# Tuning a minibinder against a Deinococcus sensory transduction regulator

The target is a sensory transduction regulator from Deinococcus, or possibly one domain of it.

Target sequence: MTEQKAVKVARPRSRTAVVKEAVSPMIALRTMLEAHGFSVQDDPEVGLSFMFEGGQYYLPLQSGDQEFYHLLFPNFWALDSDEEYGRALFACDAVNREAKLVKVHTAKSDVWAGVEALHASPEAFIAQLPRYLVLVQEAVRAFREVMLAALEEIEVAAGVS

Starting binder: GNYTWQEIVKRTVDILREWAASGSPAEAEVPVEQFREFVRSFTDEEFEQLLSDGSIMSILPRPFKQVLREEVERRA

Every structure and every change in binding described here is a computed prediction, not a measurement.

## 1. Val9Trp

Val9, in the binder's first helix, rests against the target's Ala158 and Val160. What does tryptophan do here?

Result: The predicted effect is strongly negative. The candidate has no reliable modelled pose, so its contacts are unknown. The indole ring may simply be too large for a valine's space.

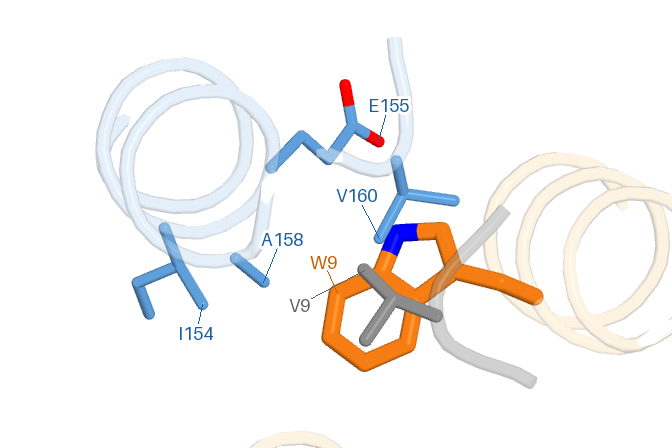
Val9Trp near target Ile154, Glu155, Ala158 and Val160, with the old side chain gray, the new one orange and target residues blue. Throughout, dashed lines are the polar contacts of just the one model drawn; a bond that most other predictions lack is treated as absent in the text.

## 2. Lys10Leu

The binder's Lys10 leans on target Val160. How does leucine compare?

Result: It ranks worse than the parent. Leu10 still meets Val160, so the local contacts don't explain the loss. Lysine's charge may suit this acidic stretch of the target better.

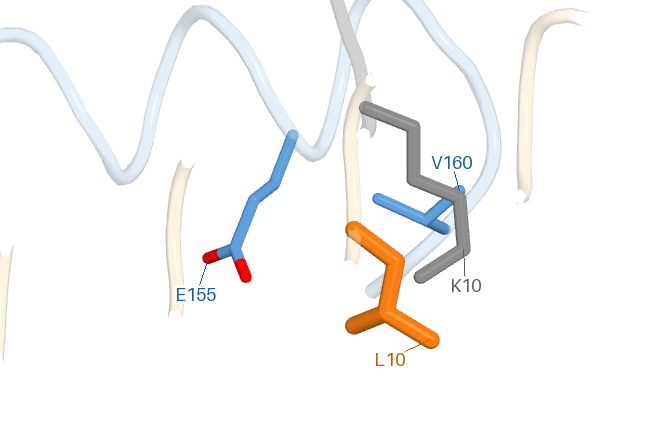
Lys10Leu with target Glu155 and Val160.

## 3. Leu16Tyr

Further along helix 1, Leu16 lies against target Leu151. What happens with tyrosine?

Result: The candidate is predicted to bind much more weakly. Tyr16 reaches target Trp77 and Leu148 as well as Leu151, while binder Trp19 leaves Leu148. The bulky, polar-tipped ring probably disturbs the fit of this hydrophobic patch.

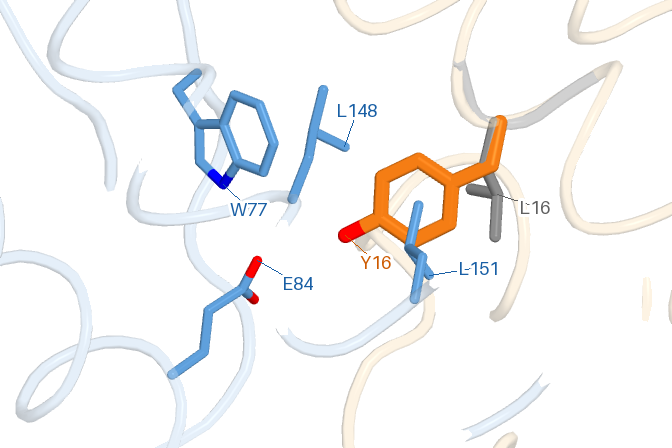
Leu16Tyr, with the old binder overlaid on the new pose, beside target Trp77, Glu84, Leu148 and Leu151.

## 4. Arg17Lys

The binder's Arg17 touches target Leu151 and forms a salt bridge with Glu155. Are arginine and lysine interchangeable here?

Result: The swap brings a large predicted loss. Lys17 keeps both interactions, leaving no obvious cause. Arginine's broad guanidinium group may engage the carboxylate better than a single amine does.

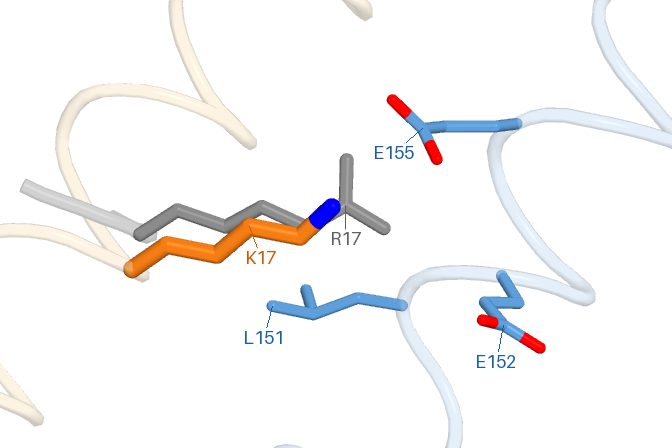
Arg17Lys with target Leu151, Glu152 and Glu155.

## 5. Ala20Thr

Ala20, in binder helix 1, only grazes target Leu148. What does threonine change?

Result: This candidate ranks far worse, even though Thr20 makes fuller contact with Leu148. A beta-branched residue is less comfortable in a helix than alanine, and it may also crowd a close approach to the target.

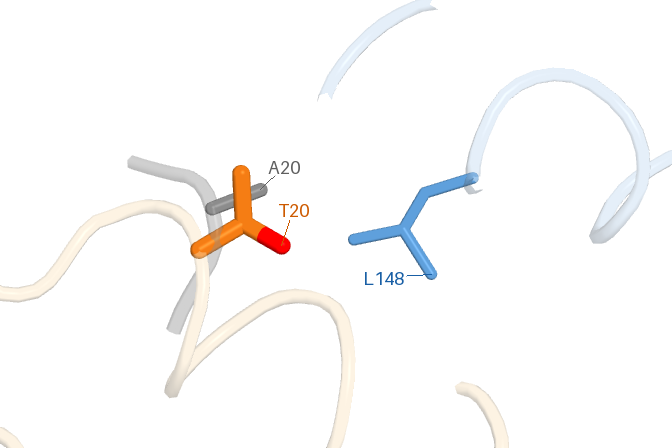
Ala20Thr with target Leu148.

## 6. Ile59Gly

Ile59, in binder helix 4, nestles among target Arg87, Leu148, Leu151 and Ile154. What follows from replacing it with glycine?

Result: The predicted effect is negative. Gly59 merely brushes Leu148, and neighbouring Ser58 loses its hydrogen bond to target Arg87. The mutation likely leaves a hydrophobic hollow unfilled and loosens the helix.

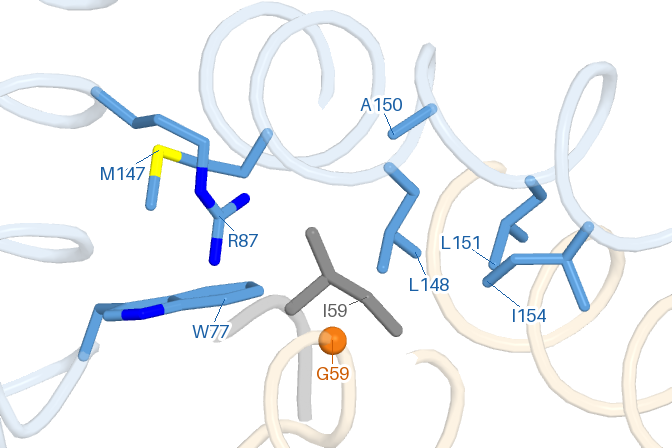
Ile59Gly with target residues including Arg87, Leu148, Leu151 and Ile154.

## 7. Leu60Phe

Leu60 sits in a binder loop, in faint contact with target Trp77 and Glu84. How does phenylalanine fare?

Result: Binding is predicted to be weaker. Phe60 retains only the faint contact with Glu84. With so little direct involvement, this position may matter mostly for the binder's own packing.

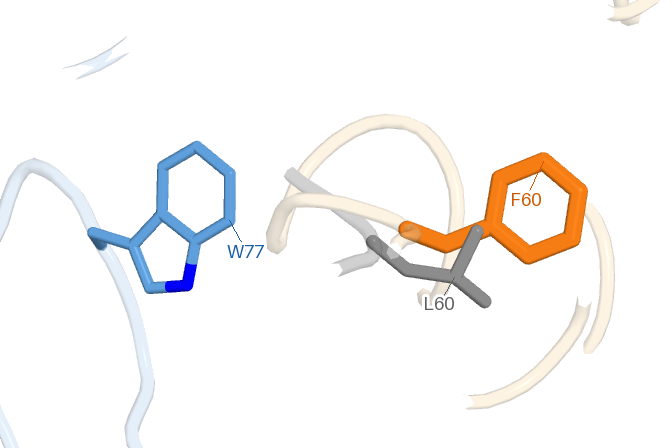
Leu60Phe with target Trp77.

## 8. Ile59Trp

The parent still has Ile59 among target Arg87, Leu148, Leu151 and Ile154. What about tryptophan?

Result: It ranks far worse. Trp59 keeps Arg87 and Ile154 but trades both leucines for Met147 and Ala150. Taken with the glycine result, this suggests a site that prefers a medium-sized aliphatic side chain.

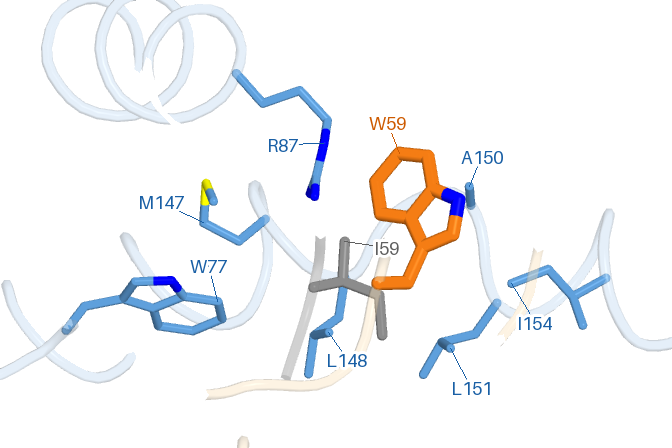
Ile59Trp with target residues including Arg87, Met147, Ala150 and Ile154.

## 9. Val13Leu

Val13, midway along binder helix 1, contacts target Leu151 and Glu155. Does one extra carbon matter?

Result: The predicted loss is large. Leu13 stays against Glu155 but shifts from Leu151 to Ile154, which binder Ile56 no longer touches. The longer side chain probably fits this spot less neatly than valine.

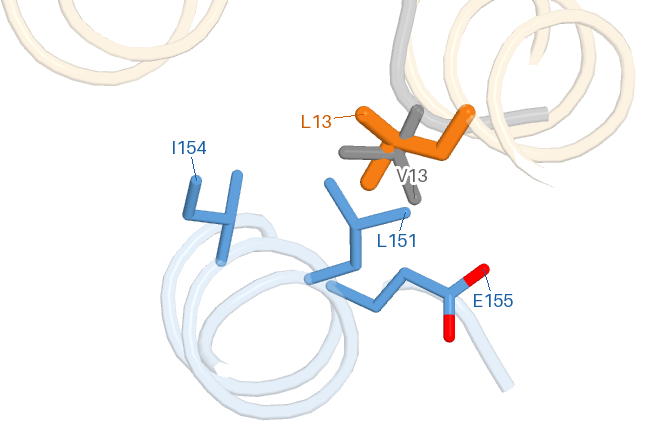
Val13Leu with target Leu151, Ile154 and Glu155.

## 10. Ala21Arg

Ala21, late in binder helix 1, has no consistent contact with the target. What does arginine do there?

Result: The candidate ranks worse. Arg21 skims target Arg141 and Glu145 without forming a salt bridge. Repulsion from Arg141 may outweigh any attraction to the glutamate.

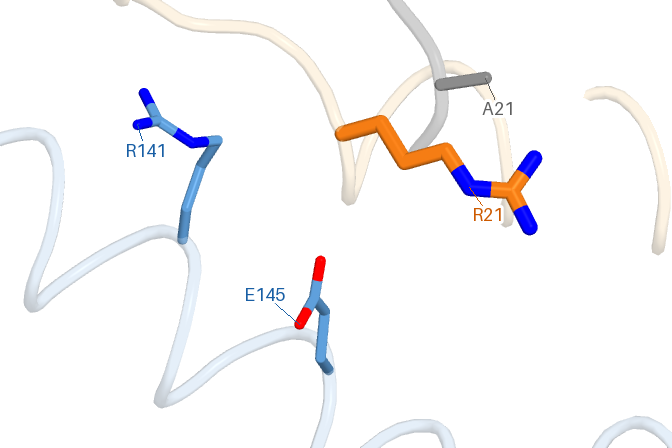
Ala21Arg with target Arg141 and Glu145.

## 11. Trp19Asp

The binder's Trp19 lies against target Arg144 and Leu148. How does aspartate behave in its place?

Result: Much weaker binding is predicted. Asp19 makes no lasting contact with the target, despite the nearby arginine. The site appears to value a broad nonpolar surface over an opposite charge.

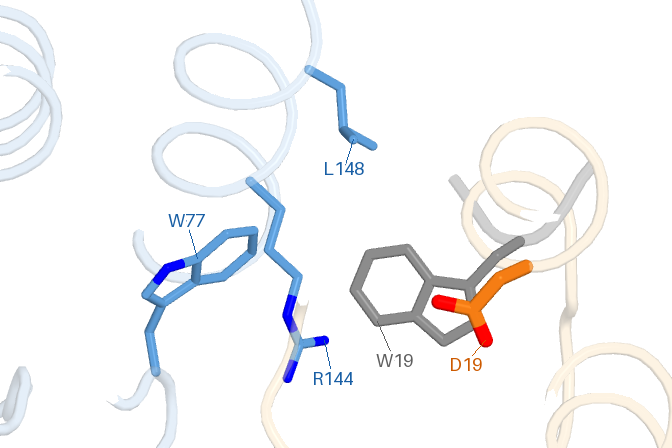
Trp19Asp with target Trp77, Arg144 and Leu148.

## 12. Leu60Lys

The binder's Leu60 sits at the fringe of target Trp77 and Glu84. What is the effect of lysine?

Result: The predicted effect is strongly negative. Lys60 has the same marginal contacts and forms no salt bridge with Glu84. Since phenylalanine also lost ground, both leucine's shape and its hydrophobicity may help support the loop.

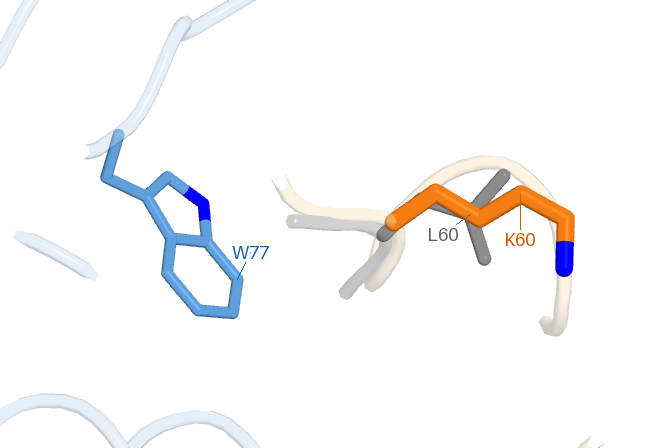
Leu60Lys with target Trp77.

## 13. Pro25Leu

Pro25, in binder helix 2, rests on Glu53 and Gly54 in a target loop. How does leucine compare?

Result: Predicted binding is essentially unchanged, and the parent is kept. Leu25 contacts target Gly55 and Phe73 and makes a backbone hydrogen bond with Glu53. These interactions may just offset the loss of proline's rigidity.

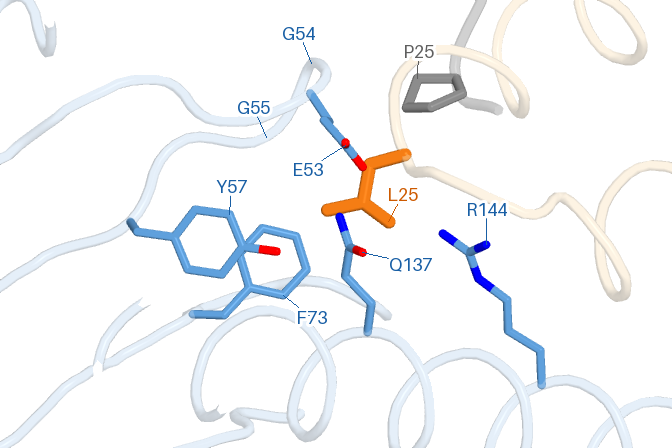
Pro25Leu with target residues including Glu53, Gly54, Gly55 and Phe73.

## 14. Trp19Phe

The parent's Trp19 spans target Arg144 and Leu148. What happens with phenylalanine?

Result: The candidate is predicted to bind more tightly and becomes the new parent. Phe19 gives up Leu148 but stays against Arg144, which now hydrogen-bonds to the binder backbone at Phe19 and Ser22 and also touches Ala20. The smaller ring seems to let the end of the helix settle around this arginine while keeping the nonpolar surface that aspartate lacked.

Binder Ser58 loses contact with target Glu83 and Glu84, as it did in many weaker candidates, so that change says little about the outcome.

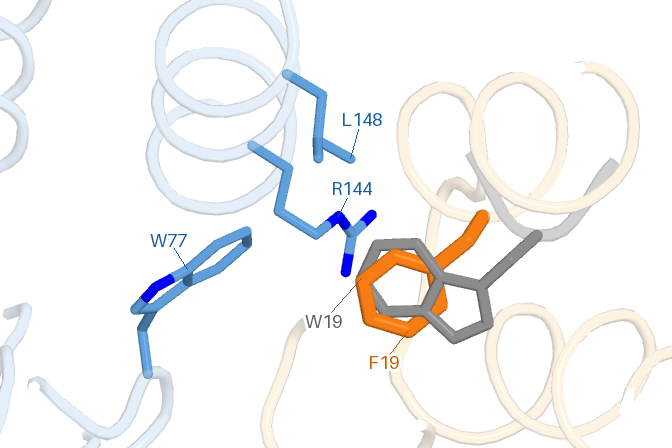
Trp19Phe with target Trp77, Arg144 and Leu148.

## 15. Ala26Asn

In the Phe19 parent, Ala26 of helix 2 shares a backbone hydrogen bond with target Glu53. What does asparagine bring?

Result: A predicted loss. Asn26 keeps that bond, lies against Glu53 and adds a side-chain hydrogen bond to its backbone, so the contacts don't account for the drop. Asparagine's lower helix propensity is one possible cost.

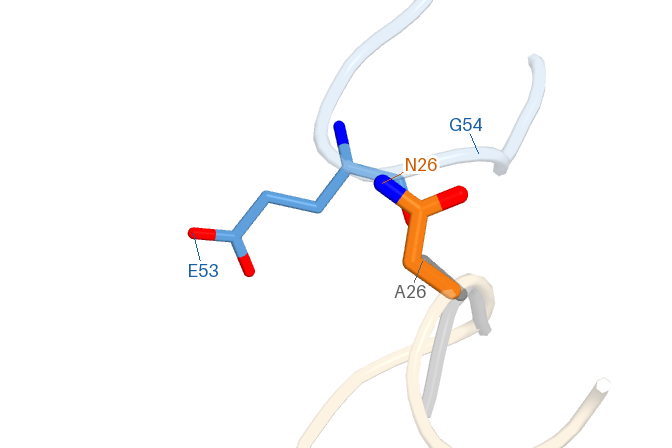
Ala26Asn with target Glu53 and Gly54.

## 16. Ser22Ala

Ser22, in the loop after binder helix 1, hydrogen-bonds to target Arg144 through its backbone. What if it becomes alanine?

Result: The candidate ranks better and takes over as parent. Ala22 keeps the bond, which needs no hydroxyl, and the other contacts are unchanged. The gain may come from alanine steadying the backbone where the helix ends.

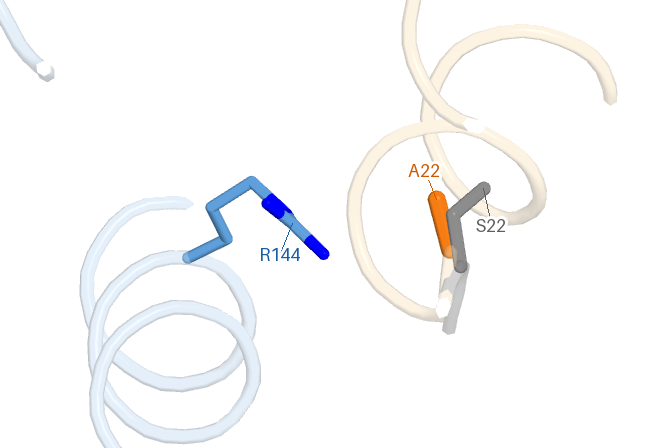
Ser22Ala with target Arg144.

## 17. Phe19Asp

With Ala22 in place, the binder's Phe19 lies against target Arg144 and hydrogen-bonds to it through the backbone. How does aspartate fare in this setting?

Result: It ranks far worse. Asp19 again has no stable target contact, Ala22 loses its bond to Arg144, and Ala20 parts from Arg144 and Glu145. An aromatic ring at position 19 apparently holds this whole arrangement together.

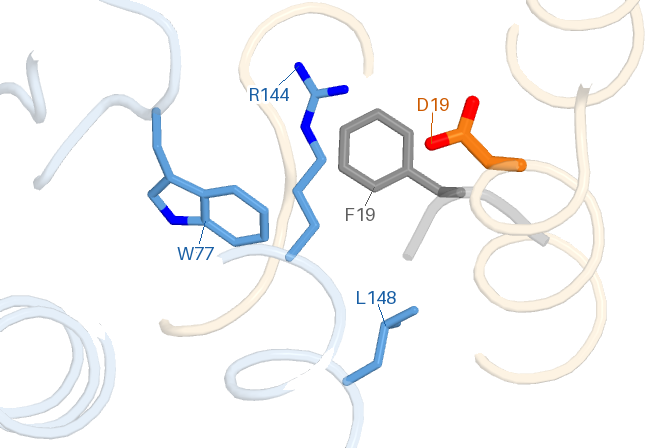
Phe19Asp with target Trp77, Arg144 and Leu148.

## The final design

The best design carries Trp19Phe and Ser22Ala. It ranks far better than the starting binder, and its interface is predicted with confidence.

Final sequence: GNYTWQEIVKRTVDILREFAAAGSPAEAEVPVEQFREFVRSFTDEEFEQLLSDGSIMSILPRPFKQVLREEVERRA

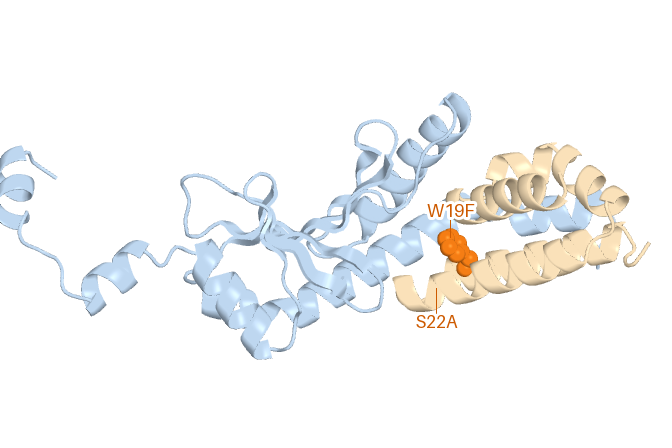
The final complex, with the target pale blue, the binder pale orange and the side chains that differ from the start shown as orange spheres.

## What this target wants from a binder

The predictions favor a close fit along the target helix that runs from Arg144 to Ala158. At Arg144, they prefer an aromatic residue at binder position 19, phenylalanine over tryptophan, with alanines at 20 and 22. The backbone of all three hydrogen-bonds to that arginine.

From Leu148 to Val160, the preference is for modest aliphatic side chains: the binder's Val9, Val13, Leu16 and Ile59. Leu60 beats both alternatives tried, despite little target contact. Positive charge is favored at Lys10 and at Arg17, where arginine is the better predicted partner for target Glu155.

At the edges, binder position 25 accepts proline or leucine, and Ala26 pairs with the backbone of target Glu53. Binder Pro61 meets target Trp77, while Arg62 and Lys65 form salt bridges with Asp80, though these positions were not varied.

The predictions argue against extra bulk at binder positions 9, 13, 16, 20 and 59, glycine at 59, and aspartate at 19, arginine at 21 or lysine at 60. They also caution against chasing contacts for their own sake: Tyr16, Thr20 and Asn26 all touch the target more, and all are predicted to bind more weakly.